Client: My target is a rosid Nuclear transcription factor Y protein, or one domain of it: MNDEGDKTLPIANVGRIMKQNLPPNAKISKESKQLMQECATEFISFVTGEASDKCHKENRKTVNGDDICWALCSLGFDNYAEAIGRYLYKFRQAELIRINQNKLHETAKDKFEEDATNPSTKHSSHR

The starting minibinder is: MPLTVDQMAEIAEVIAERVRSGKSEEAKEKSAKDLKRLSKKFGVSLEEVEEAAAKSMEMAFEIGFERYSN

Backbone model:
């Protein structure tokens, strides 16, 4: 309630991302920053809402990248799919690197433990 | 010449209005017309306007997903 930020993204993060993506000499007015904050908040909320609706209709709880792509096409942003696809690809690659690093550490450290605990980890995935 | 921040903000506003208007074909057509109009207004190709729109959406995803990525 006291945090309108539940619907709006932090303005400091908006400013930082804009500076990272715009020419270094670009002047970012307070109005442009606020407009970008509003646009980004609404865009993400709407796209994830559409993806969540699809996910719910399919009796799934976790929105995936296919749901996001479907939502973008459903909203008519398929013309921009290449740029968004590049971002989703970077995001997926960073996630895979994180998973592989965890696997390498676990494999090198916990080979015996993994053999012994694989049946018990079934309970975690059950939930 | 690169688009100014104010010009990119106008493009982002077209995208946001499109998002607010939902999935209708009328909203899609209006958005496409508005981007073409901005292309002529700014003196740049439609491809440059569409690139700026894509950049705006890419920034929106980066901003929105940063909360989850740390």
């Amino acid at each position: 309630m006291n945090d309108e930020g539940d619907k709006t993204l932090p303005i400091a993060n908006v400013g930082r991302i804009m500076k990272q993506n715009l020419p270094p000499n670009a002047k970012i007015s307070k109005e442009s920053k606020q407009l970008m904050q509003e646009c980004a908040t609404e865009f993400i909320s709407f796209v994830t809402g559409e993806a969540s609706d699809k996910c719910h209709k399919e009796n799934r709880k976790t929105v995936n990248g296919d749901d996001i792509c479907w939502a973008l096409c459903s909203l008519g942003f398929d013309n921009y799919a290449e740029a968004i696809g590049r971002y989703l690809y970077k995001f997926r690659q960073a996630e895979l690197i994180r998973i592989n690093q965890n696997k390498l550490h676990e494999t090198a450290k916990d080979k015996f433990e993994e053999d012994a605990t694989n049946p018990s980890t079934k309970h975690s995935s059950h939930r | 010449m690169p688009l100014t921040v104010d010009q990119m903000a106008e493009i982002a506003e077209v995208i946001a209005e499109r998002v607010r208007s939902g999935k209708s074909e009328e909203a899609k057509e209006k958005s496409a017309k508005d981007l073409k109009r901005l292309s002529k207004k700014f003196g740049v190709s439609l491809e440059e306007v569409e690139e700026a729109a894509a950049k705006s959406m890419e920034m929106a995803f980066e901003i929105g997903f940063e909360r989850y990525s740390n």

How does it sit?

Consultant: The structures and outcomes here all come from calculation, not experiment. The binder's first helix runs along target Leu22, Cys39, Phe46 and Phe77, its third covers target Ile17, Phe43, Tyr80 and Tyr87, and its second makes little contact. Each variant modifies the incumbent, the best design so far, and is compared with it.

Client: What about binder Arg18 to Phe, in the first helix?

Consultant: Arg18 touches target Phe77 and hydrogen-bonds to the Leu75 backbone. Predicted affinity falls. The phenylalanine cannot be placed reliably, so blaming a lost bond is tentative.

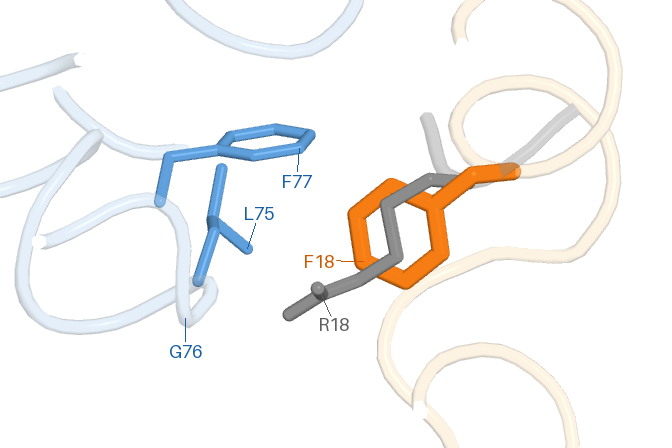
Arg18 to Phe near target Leu75 and Phe77, with the old side chain gray, the new orange and target residues blue. Each close-up shows one of several predicted models, with close polar atoms joined by dashes; the text goes by what most predictions agree on, which may be fewer bonds.

Client: Ile63 to Val, in the third helix?

Consultant: Ile63 meets target Leu9, Val14, Ile17 and Met36. Predicted affinity holds level, so isoleucine stays. Valine exchanges target Met36 for Asn13, apparently an even trade.

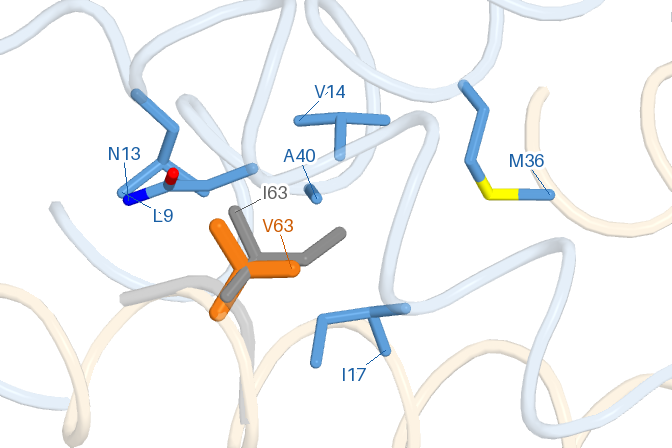
Ile63 to Val among target Leu9, Asn13, Val14, Ile17 and Met36.

Client: Ser31 to Phe with Ala60 to Met?

Consultant: Ser31, in the second helix, has no stable partner; Ala60, in the third, touches target Ala40. The calculation favors this variant, which becomes the incumbent. Phe31 reaches target Phe77, while Met60 spreads over target Met36, Cys39, Ala40 and Phe43. Both plausibly bury more nonpolar surface, though their shares cannot be separated.

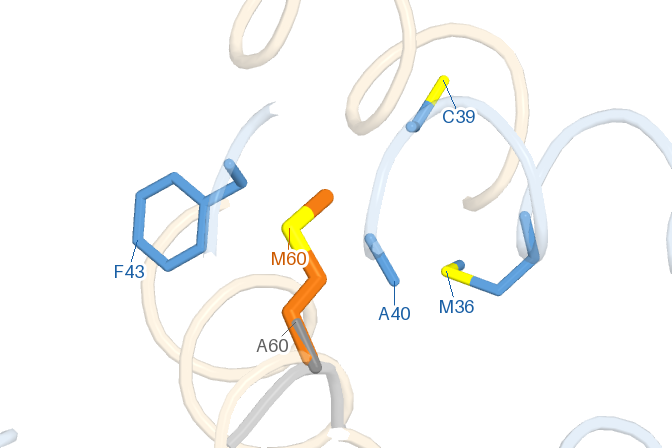
Ala60 to Met beside target Met36, Cys39, Ala40 and Phe43.

Client: Lys55 to Asn with Met57 to Trp?

Consultant: In the third helix, Lys55 touches target Asn21, and Met57 sits among target Phe43, Phe77, Tyr80 and Ile84. The calculation disfavors the pair. Asn55 makes no lasting contact and Trp57 misses target Phe77; perhaps a rigid ring fits less well than flexible methionine.

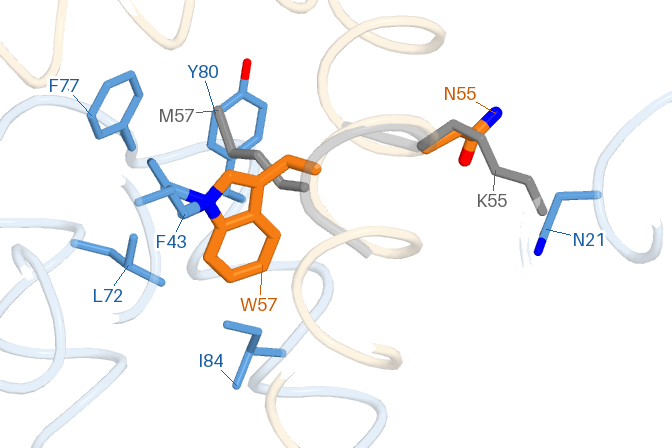
Lys55 to Asn and Met57 to Trp near target Asn21, Phe43, Phe77 and Tyr80.

Client: Val5 to Tyr with Glu62 to Ile?

Consultant: Val5 grazes the target around Leu22 and Ile28; Glu62 touches target Ile17 and hydrogen-bonds to Asn21. Predicted affinity is about unchanged, and neither is kept. Tyr5 lies against target Met18, Lys19, Leu22, Lys27 and Ile28, while Ile62 gains target Tyr87. The lost hydrogen bond may offset that packing.

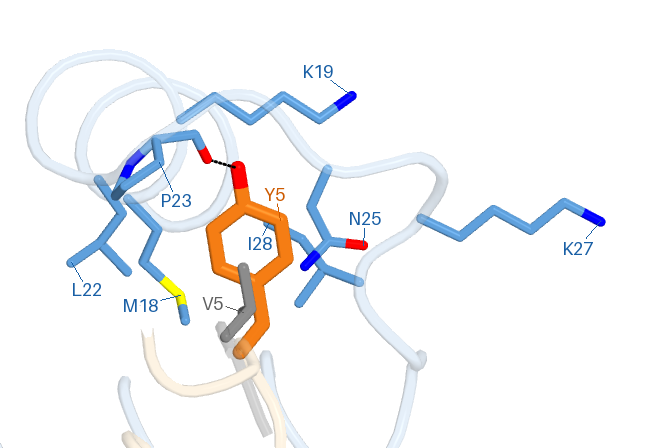
Val5 to Tyr near target Met18, Lys19, Leu22 and Ile28.

Client: Arg67 to Phe, late in the third helix?

Consultant: Arg67 rests on target Leu9. The calculation shows no real preference, so arginine remains. The ring adds target Pro10 without evident benefit.

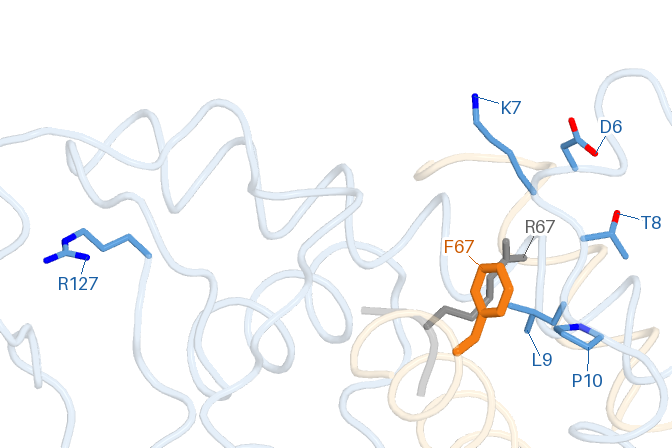
Arg67 to Phe beside target Leu9 and Pro10.

Client: Binder Glu50 to Leu?

Consultant: This third-helix glutamate only brushes target Tyr80. Predicted affinity falls. Leucine engages it no more closely, and binder Lys28 leaves target Gly76, but the contacts offer no clear explanation.

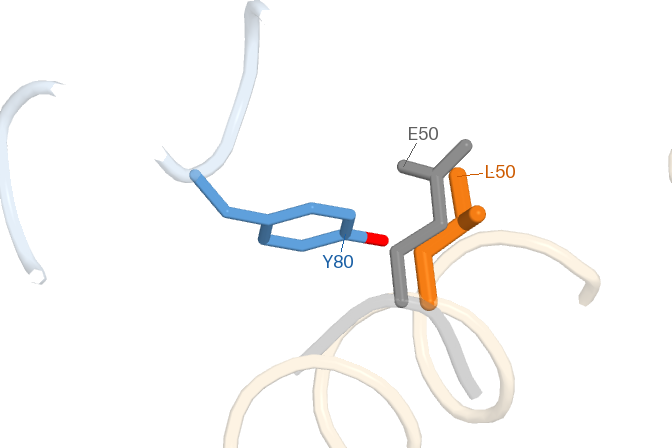
Binder Glu50 to Leu near target Tyr80.

Client: Val19 to Ala, in the first helix?

Consultant: Val19 faces target Phe43, Phe46 and Phe77. Predicted affinity rises, giving a new incumbent. Alanine retains only Phe46, but binder Arg18 now reaches that ring too, and binder Lys23 meets target Leu75. A smaller side chain may let the helix settle better.

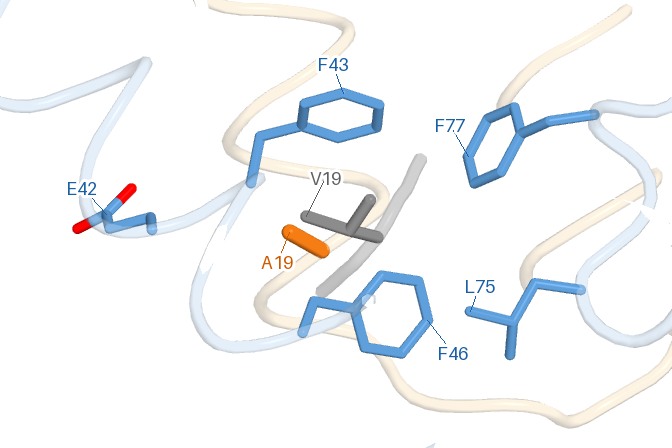
Val19 to Ala facing target Phe43, Phe46 and Phe77.

Client: Lys23 to Arg with Phe31 to Asp?

Consultant: Lys23, in a loop, touches target Phe46 and Leu75 and forms a salt bridge with target Glu50; Phe31 touches target Phe77. The variant is disfavored by the calculation. Arg23 has no steady partner, and Asp31 hydrogen-bonds to target Asn79 and Tyr80, probably poor compensation for the bridge and aromatic packing.

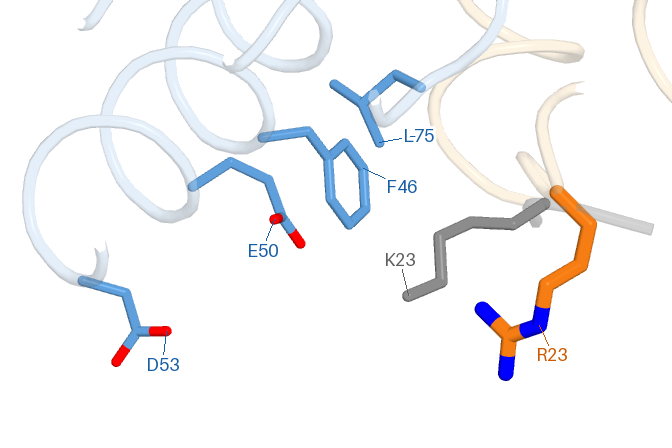
Lys23 to Arg near target Phe46, Glu50 and Leu75.

Client: Ala9 to Ser, Ile15 to Arg and Phe31 to Leu?

Consultant: Ala9 skims target Leu35, Ile15 contacts target Phe43, and Phe31 meets target Phe77. Predicted affinity falls sharply. Ser9 touches target Ser32 and Leu35, Arg15 shifts to target Phe77 and Tyr80, and Leu31 disengages. Putting charge into this aromatic patch while removing a ring may be costly.

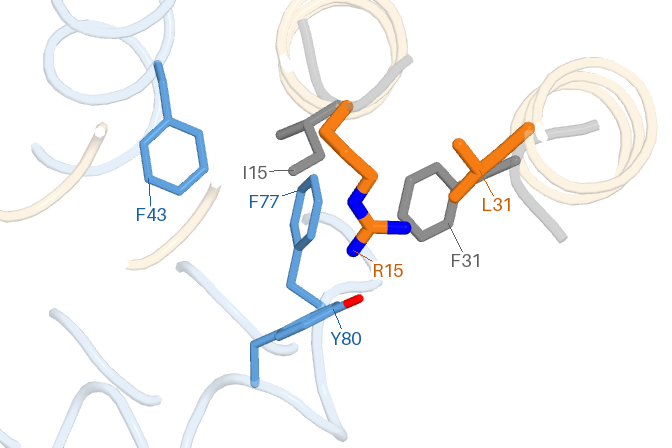
Ile15 to Arg and Phe31 to Leu near target Phe43, Phe77 and Tyr80.

Client: Arg18 to Trp with Glu66 to Lys?

Consultant: Arg18 contacts target Phe46, Phe77 and the Leu75 backbone; Glu66 touches target Ile17. The calculation strongly disfavors this. Trp18 lies on target Gly76 and Phe77 without the backbone hydrogen bond, and Lys66 moves to target Leu9. That missing bond could matter, as could positive charge near target Arg16.

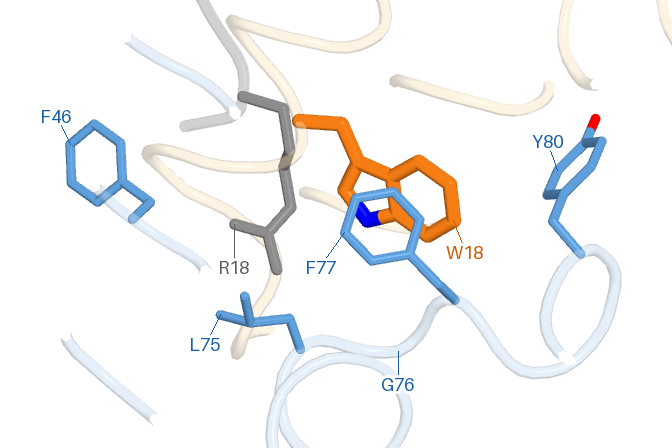
Arg18 to Trp near target Phe46, Leu75, Gly76 and Phe77.

Client: Glu62 to Asp with Arg67 to Gln?

Consultant: Glu62 touches target Ile17; Arg67 now engages target Thr8 and Leu9 and pairs with target Asp6. Predicted affinity stays similar, and the incumbent stands. Gln67 keeps only target Leu9, while Asp62 adds a possibly compensating hydrogen bond to target Tyr87.

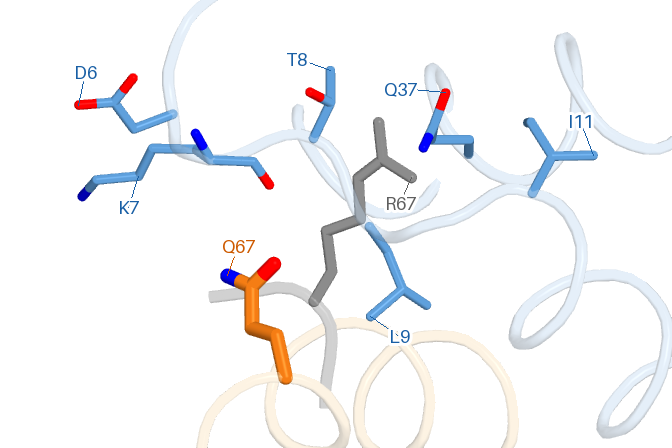
Arg67 to Gln beside target Asp6, Thr8 and Leu9.

Client: Val5 to Ala with Arg67 to Ile?

Consultant: Val5 still sits loosely near target Ile28, and Arg67 holds target Asp6, Thr8 and Leu9. Predicted affinity rises, and both substitutions carry forward. Ala5 settles on target Ile28, Ile67 lines target Lys7, Thr8 and Leu9, and binder Asp6 hydrogen-bonds to target Ser29 and Ser32. The first helix may sit closer, though either substitution could be responsible.

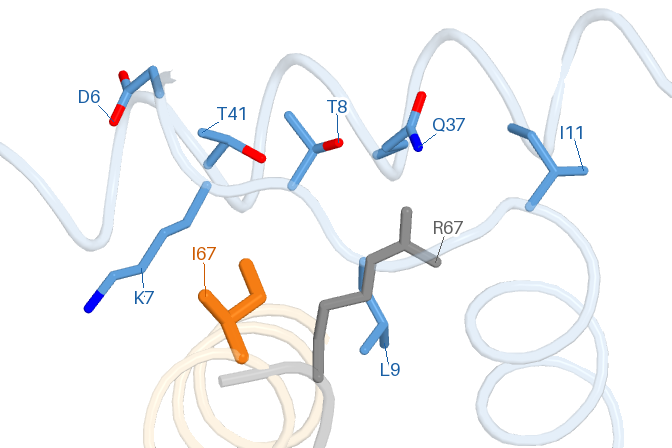
Arg67 to Ile along target Asp6, Lys7, Thr8 and Leu9.

Client: Ala12 to Phe, binder Leu35 to Pro and Glu62 to Tyr?

Consultant: Ala12 touches target Met36 and Cys39, Leu35 grazes target Tyr80, and Glu62 contacts target Ile17 and Asn21. Predicted affinity falls steeply. Phe12 loses target Cys39, Tyr62 loses the bond to target Asn21, and Pro35 remains peripheral. Bulk may displace the first helix, and proline may distort the second.

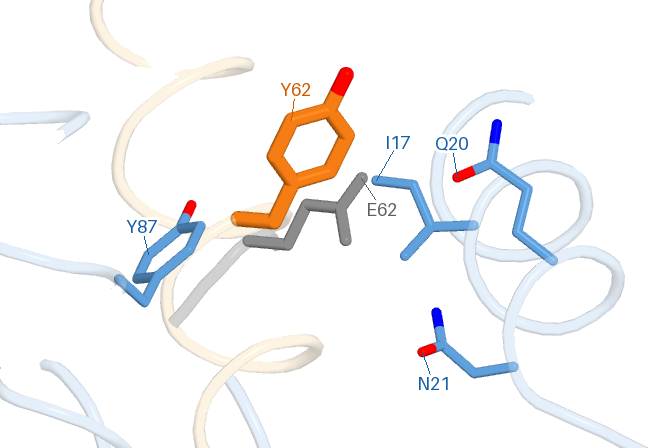
Glu62 to Tyr near target Ile17, Asn21 and Tyr87.

Client: Ala9 to Val, Ala12 to Leu and binder Glu50 to Asp?

Consultant: Ala9 meets target Ser32 and Leu35, Ala12 meets target Met36 and Cys39, and Glu50 brushes target Tyr80. The calculation heavily disfavors the set. Val9 keeps its partners and Asp50 hydrogen-bonds to target Tyr80, but Leu12 loses target Cys39. This again suggests little room at position 12.

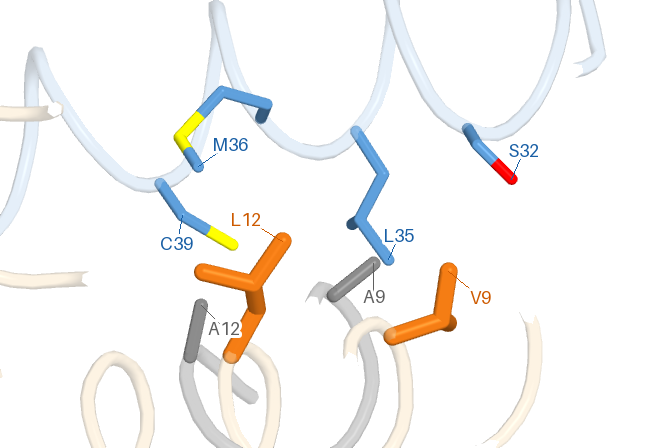
Ala9 to Val and Ala12 to Leu against target Ser32, Leu35, Met36 and Cys39.

Client: Ala9 to Val, Arg18 to Lys and Ala54 to Ile?

Consultant: Ala9 touches target Ser32 and Leu35, Arg18 target Phe77, and Ala54 target Tyr80. The calculation favors this variant, making it the incumbent. Val9 adds target Met36, Ile54 adds target Ala83, and Lys18 adds target Gly76 and hydrogen-bonds to the Leu75 backbone. Modest nonpolar growth and a flexible donor plausibly help, but none is tested alone.

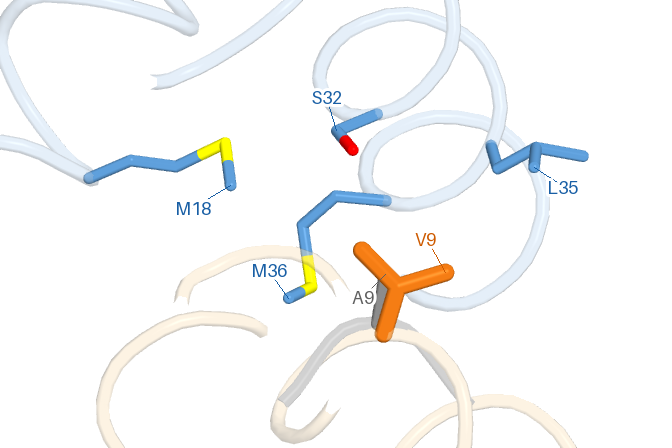
Ala9 to Val beside target Ser32, Leu35 and Met36.

Client: Which design is best overall?

Consultant: That last variant, with predicted affinity far above the start and a confidently modelled interface. It carries Ala5, Val9, Lys18, Ala19, Phe31, Ile54, Met60 and Ile67: MPLTADQMVEIAEVIAEKARSGKSEEAKEKFAKDLKRLSKKFGVSLEEVEEAAIKSMEMMFEIGFEIYSN

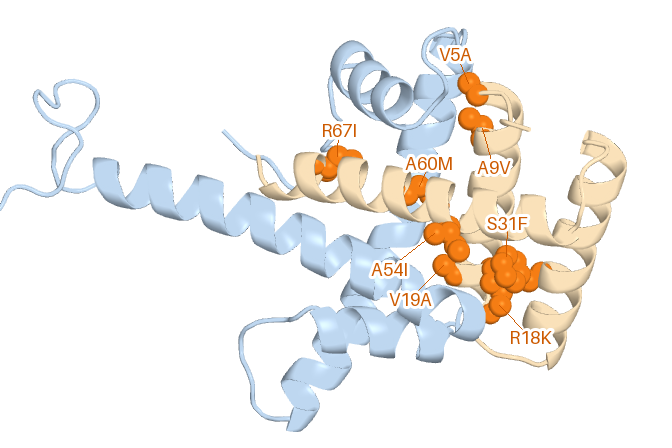
The final complex, with the target pale blue, the binder pale orange and substituted side chains as orange spheres.

Client: What does this target want from a binder?

Consultant: The predictions favor nonpolar coverage of target Phe43, Phe77 and Tyr80, supplied by binder Ile15, Phe31, Ile54, Met57, Met60 and Phe61, with binder Val9 and Ile67 extending the packing. They favor alanine at binder position 19 and, on evidence from combined substitutions, at 5 and 12. Position 18 seems to suit a flexible donor for the target's Leu75 backbone, while binder Arg20 and Glu66 form salt bridges with target Glu42 and Arg16, respectively.

They disfavor aromatic rings at binder position 18 and leucine at 50. With less certain attribution, they also argue against bulk at 12, charge at 15 or 31, tryptophan at 57, lysine at 66 and proline within the second helix.